Mutating a minibinder against a Mitsuokella DUF370 protein

The target is a DUF370 domain-containing protein from Mitsuokella, and the sequence used may be just one domain of it. Its binding site combines a strand that is open to backbone pairing with the helices and loops around it.

Target sequence: MFLHLGSGVSVRTKDVIAIHDYTLFAAGDGIDYFGRLKEKKKIVDVTGGEDEPKSLVLTADLAYLSILSATTLANRTRLAWDKG

Starting minibinder, 93 residues: SNMRLPFSYDKEEGELYLRIVLKNGLSENDDELIKQIDKIIKGLKSIPPSEKSRKLIKVLKEMKKALKKPGLSQKDRNKIKFKYVDKLVDVLQ

None of these binders has been made or assayed; structures and outcomes alike are computed.

In the starting model, the binder's second strand pairs with the target backbone: binder I20 with target I17 and I19, and binder L22 with target I19 and D21. From the binder's third helix, F82 lies against target L24, F25, D29, G30 and Y33. Each candidate is made from, and compared with, the parent sequence, meaning the best design so far.

Candidate 1, M3L+R4K+K23A+N78K, ranks far worse than the parent sequence. Binder loop residue K23 rests on target D21 and hydrogen-bonds to T71, whereas alanine only grazes target I19 and A74. Binder L3 has no stable contact, K4 bonds to the backbone of target D82, and K78 stays against target L24. The pose shifts, and binder I20 loses its pairing with target I17. That frayed pairing may be the cost, but no single mutation can be blamed.

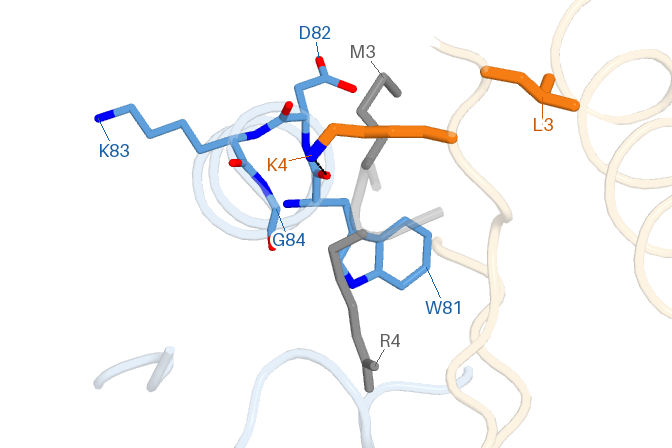
R4K and M3L near target W81 and D82, with old side chains gray, new ones orange and target residues blue. Throughout, dashed lines are the polar contacts of just the one model drawn; the description keeps to bonds found in a majority of the models.

Candidate 2, N2S+R4Q+V21S+F82Q, underperforms badly in silico, and no reliable complex emerges. Binder N2 and R4 contribute little contact in the parent sequence, but V21 leans on target I19 and F82 covers the patch around target L24 and Y33. Making both polar plausibly sacrifices hydrophobic burial.

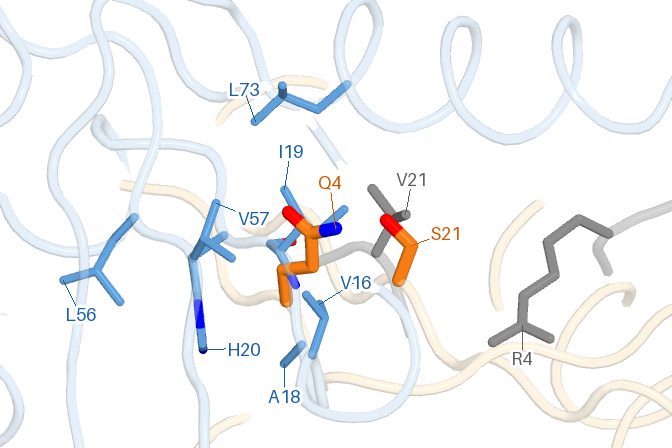
R4Q and V21S overlaid on the parent pose, with target V16, A18, I19 and H20.

Candidate 3, M3E+R4Y+R19Q+I20D, is predicted to bind far more weakly, with an uncertain pose. Binder M3 and R4 only brush target W81, but R19 lies against target V16 and hydrogen-bonds to T77, and I20 sits on target A18. Glutamine shortens the reach at position 19, while aspartate brings charge into the paired strand; either could be disruptive.

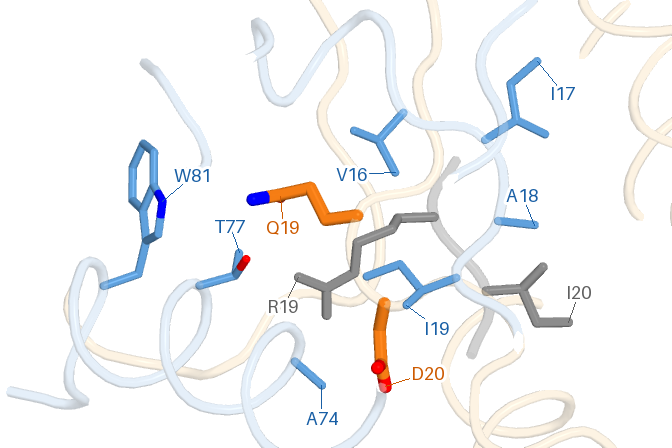
R19Q and I20D overlaid on the parent pose, near target V16, I17, A18 and T77.

Candidate 4, V89I, ranks far worse. Binder V89, in the third helix, touches target I17, and with isoleucine the binder cannot be placed reliably. The extra methyl group may fit poorly among its present neighbors, though the contacts do not establish this.

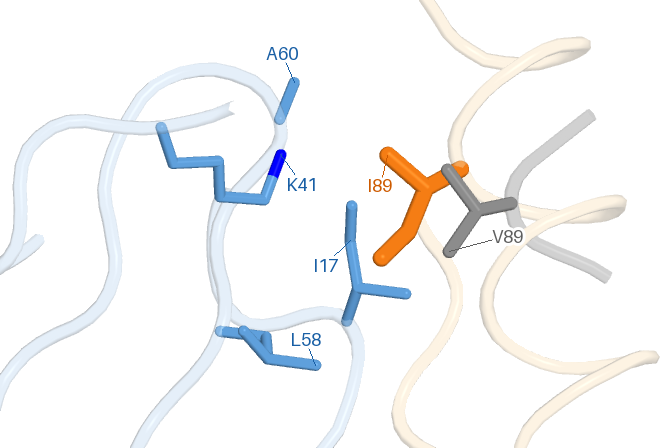
V89I with target I17, K41, L58 and A60.

Candidate 5, N24D, is expected to be a much weaker binder. Binder N24, in the loop after the second strand, hydrogen-bonds to target T23; the variant has no dependable pose. A negative charge near target D21 may be unwelcome in the loop as it stands.

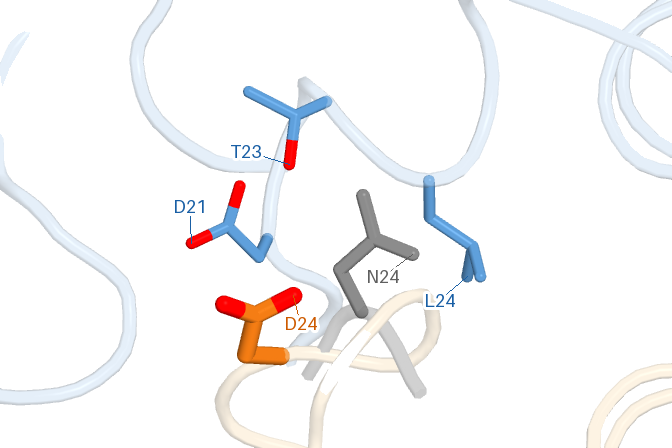
N24D beside target D21, T23 and L24.

In candidate 6, N24L is predicted to diminish binding sharply, again leaving the pose unresolved. A leucine side chain cannot replace the asparagine's hydrogen bond to target T23, which may account for the loss.

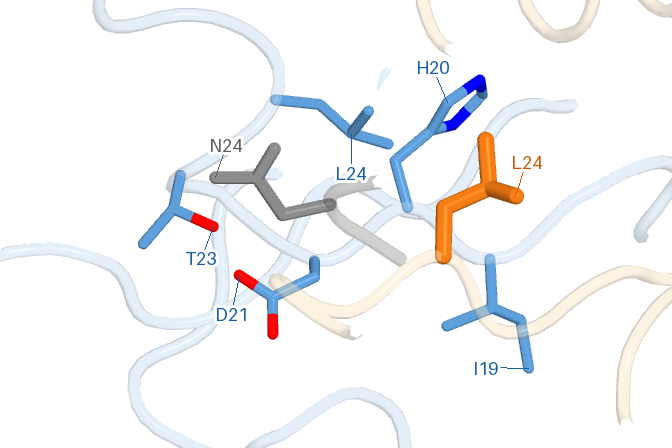
N24L overlaid on the parent pose, beside target D21, T23 and L24.

Candidate 7, N2Q, underperforms heavily in silico and yields no trustworthy complex. Binder N2 sits in a loop with no lasting hold on the target, so the contacts do not explain this result.

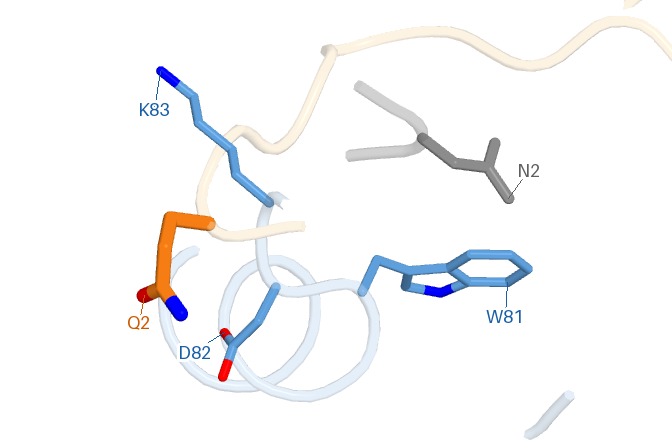
N2Q overlaid on the parent pose, with target W81, D82 and K83.

Candidate 8, V21E, ranks better and becomes the parent sequence. This second-strand position trades valine's contact with target I19 for a salt bridge to target R78, a charge match that plausibly drives the gain. Nearby, binder L22 gives up its pairing with target I19 and D21 and forms a backbone hydrogen bond to H20, while binder L22 and N24 both settle against target L24.

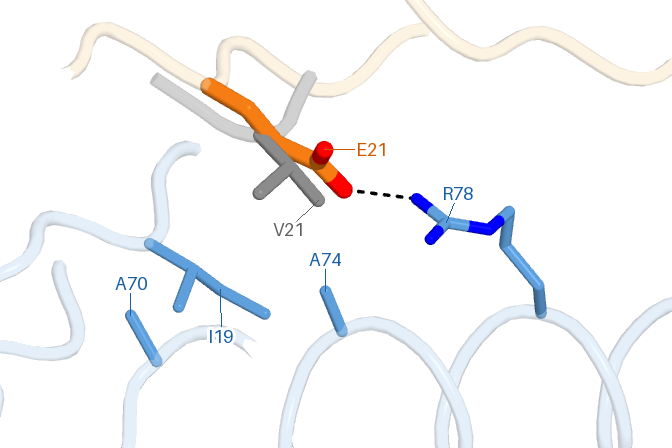
V21E with target I19, A70, A74 and R78.

Candidate 9, F7Y+N24E+F82L+V85L, is predicted to bind much more weakly, and its placement is unreliable. In the parent sequence, binder F7 skims target W81, N24 touches target T23 and L24, and F82 and V85 share target Y33. Leucine may cover that helical surface less well than the broad ring of F82, although the mutations cannot be separated.

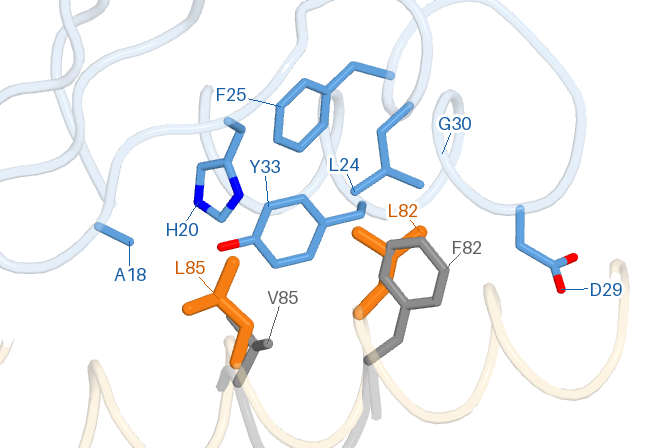
F82L and V85L with target L24, F25, D29, G30 and Y33.

Candidate 10, K23F, ranks far worse. Binder K23 by now only grazes target L24, and phenylalanine makes fuller contact with target H20 and L24. The third helix also gains contacts, but binder R19 comes away from target V16 and I19. Seating the ring here may come at the strand's expense.

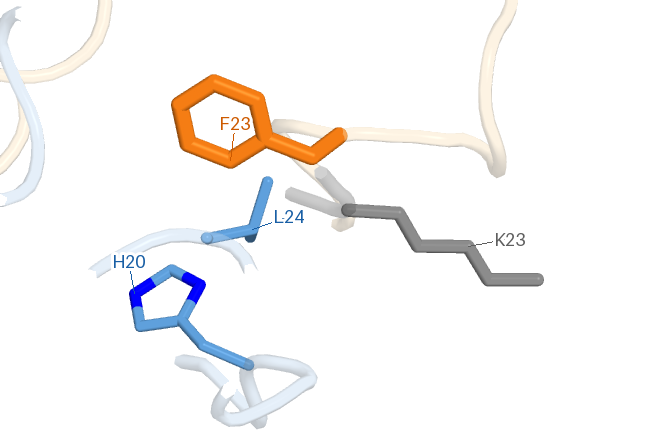
K23F beside target H20 and L24.

With I20W, candidate 11 is expected to be a far weaker binder and finds no convincing pose. Binder I20 rests on target A18 while its backbone pairs with target I17 and I19. Tryptophan is probably too bulky to let the strands stay that close.

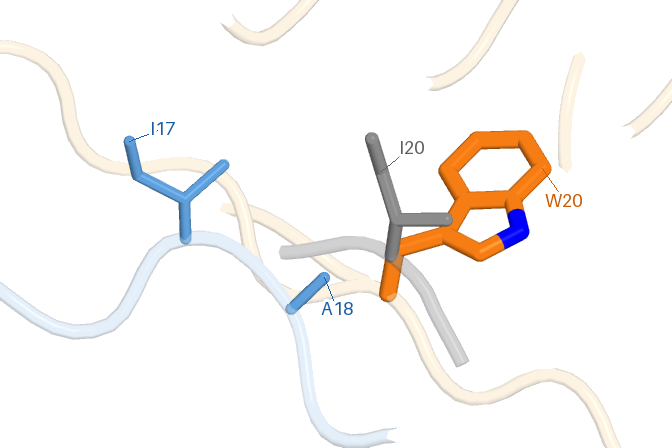
I20W beside target I17 and A18.

Candidate 12, S8D, underperforms by a wide margin in silico. On the binder's first strand, aspartate keeps serine's contact with target W81 and adds a hydrogen bond to it. However, binder E21 loses its salt bridge to target R78, and binder R19 leaves target I19. These losses may outweigh the new contacts.

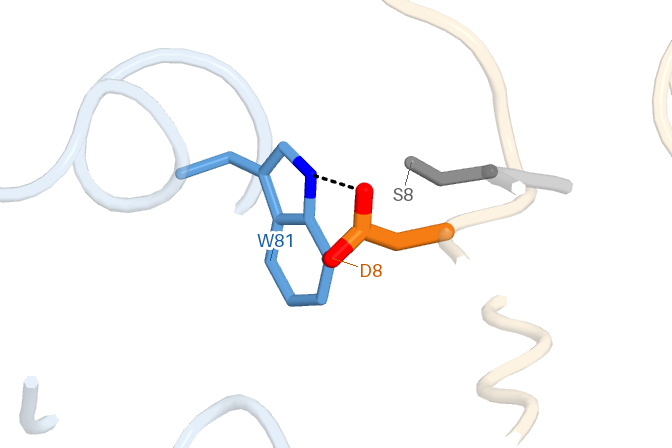
S8D beside target W81.

Candidate 13, I20V+K23F+N24D+V89I, outperforms the parent sequence in silico and replaces it, with V21E retained. Binder V20 keeps the backbone pairing with target I17 and I19 but no longer rests on A18. Binder F23 lies against target D21 and A70. Binder D24 adds hydrogen bonds to target T23 and, through the backbone, D21. Binder I89 reaches target Y33 as well as I17 and L58, and binder L22 regains its pairing with target I19.

K23F, N24D and V89I each rank far worse alone, the latter two on the starting sequence, so context evidently matters. Perhaps the smaller V20 makes room for I89, while F23 and D24 reshape the loop together, but no candidate isolates either effect.

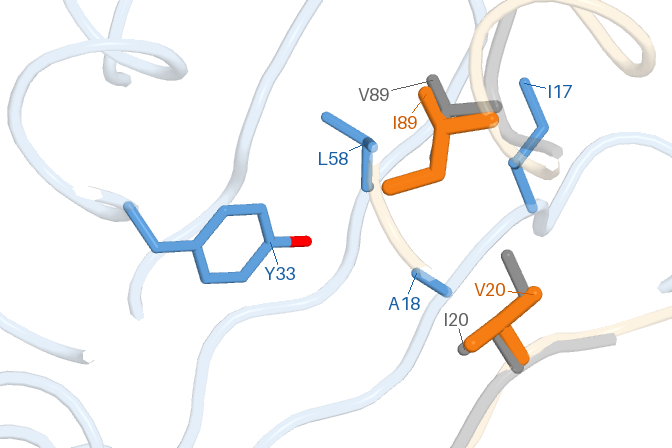
I20V and V89I with target I17, A18, Y33 and L58.

In candidate 14, Q93Y is predicted to diminish binding greatly. The binder's terminal glutamine hydrogen-bonds to target K41, whereas tyrosine lies on target A60. Binder L22 also loses target L24, and binder I89 loses target Y33, suggesting that the ring disturbs packing beyond its own position.

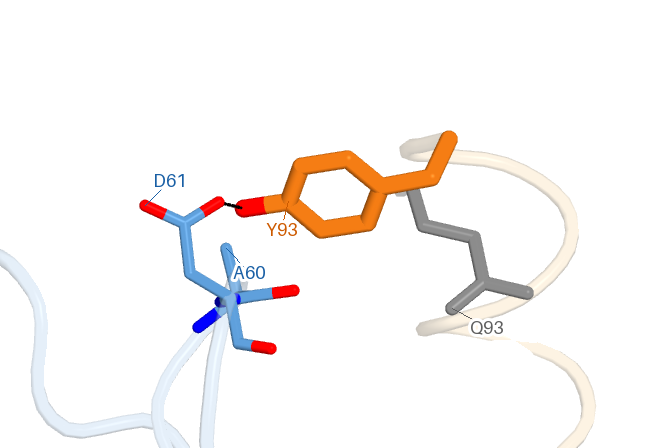
Q93Y near target A60 and D61, with the parent binder overlaid on the new pose.

Candidate 15, E13K+E21R+D90H+Q93L, ranks far worse. Binder E21 only brushes target I19 and A74 in this parent sequence, and arginine gains a salt bridge to target D21 and a hydrogen bond to T71. Yet binder H90 drops the salt bridge to target K40, L93 swaps the bond to target K41 for contact with A60, and K13 loses a faint touch on target K14. Binder L22 also unpairs from target I19. Together, these losses probably exceed what arginine offers.

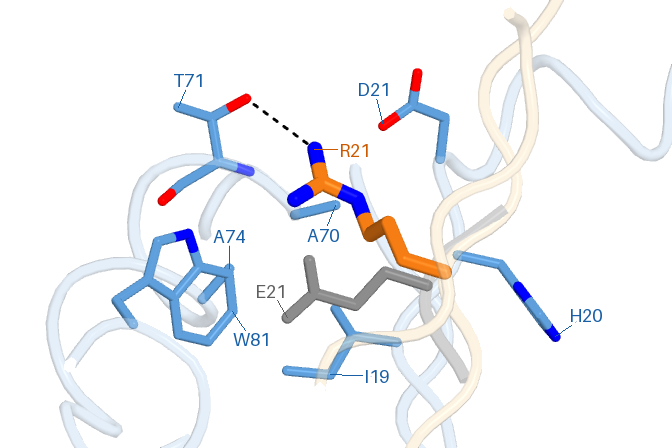
E21R with target I19, D21, A70 and T71.

Candidate 16, R19E+V85L+D86L+D90T, is predicted to bind far more weakly, with no reliable pose. It reverses the charge of binder R19, which spans target V16, I17, I19 and T77, and enlarges binder V85 beside target Y33. It also removes the acids that bridge binder positions 86 and 90 to target R36 and K40. Lost charge complementarity is a likely contributor.

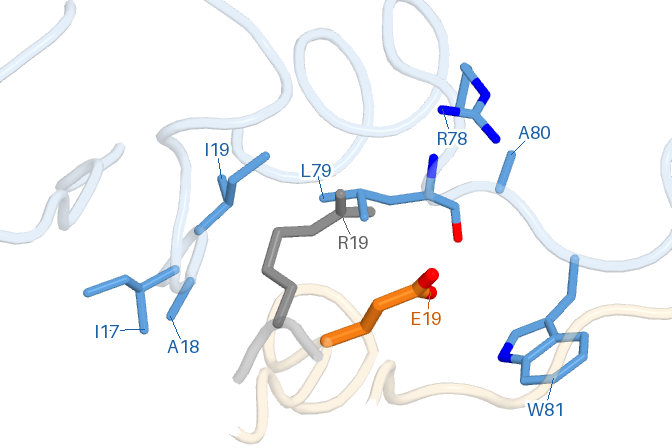
R19E with target I17, I19, R78 and W81.

The best design overall is candidate 13, which carries I20V+V21E+K23F+N24D+V89I. It ranks far better than the start, and its interface is predicted with confidence.

Final sequence: SNMRLPFSYDKEEGELYLRVELFDGLSENDDELIKQIDKIIKGLKSIPPSEKSRKLIKVLKEMKKALKKPGLSQKDRNKIKFKYVDKLIDVLQ

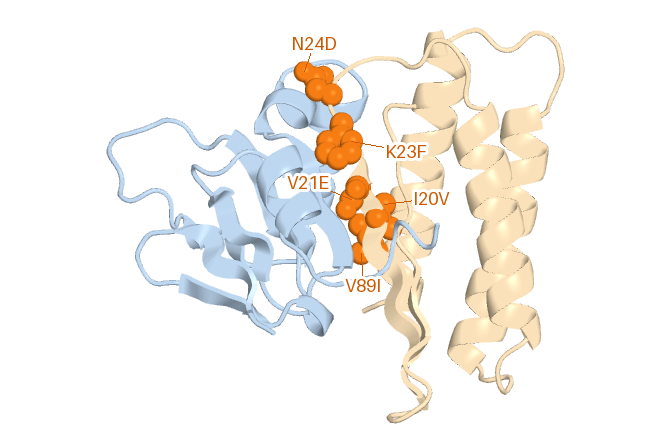
The final complex, with the target pale blue, the binder pale orange and side chains that differ from the start as orange spheres.

The predictions favor a binder strand that pairs with target I17 and I19, with arginine at binder position 19, a compact branched side chain at 20 and leucine at 22. Glutamate at 21 is favored when introduced, though its salt bridge is absent from the final model. In the following loop, they favor an aromatic ring at 23 against target D21 and A70 and a short hydrogen-bonding side chain at 24 for target T23, with F23 and D24 succeeding only in the combination that includes V20 and I89.

Along the binder's third helix, the favored pattern is hydrophobic F82, V85, I89 and L92 covering target L24, Y33, I17 and L58. Charged and polar partners border it: binder K79 with target D29, D86 with R36, D90 with K40, and Q93 with K41. The predictions disfavor a bulky ring at binder position 20 or 93, leucine at 24, and new contacts gained at the cost of the strand's existing ones. Less certainly, since those mutations come in groups, they also disfavor replacing binder R19, F82 or the helix's interface acids.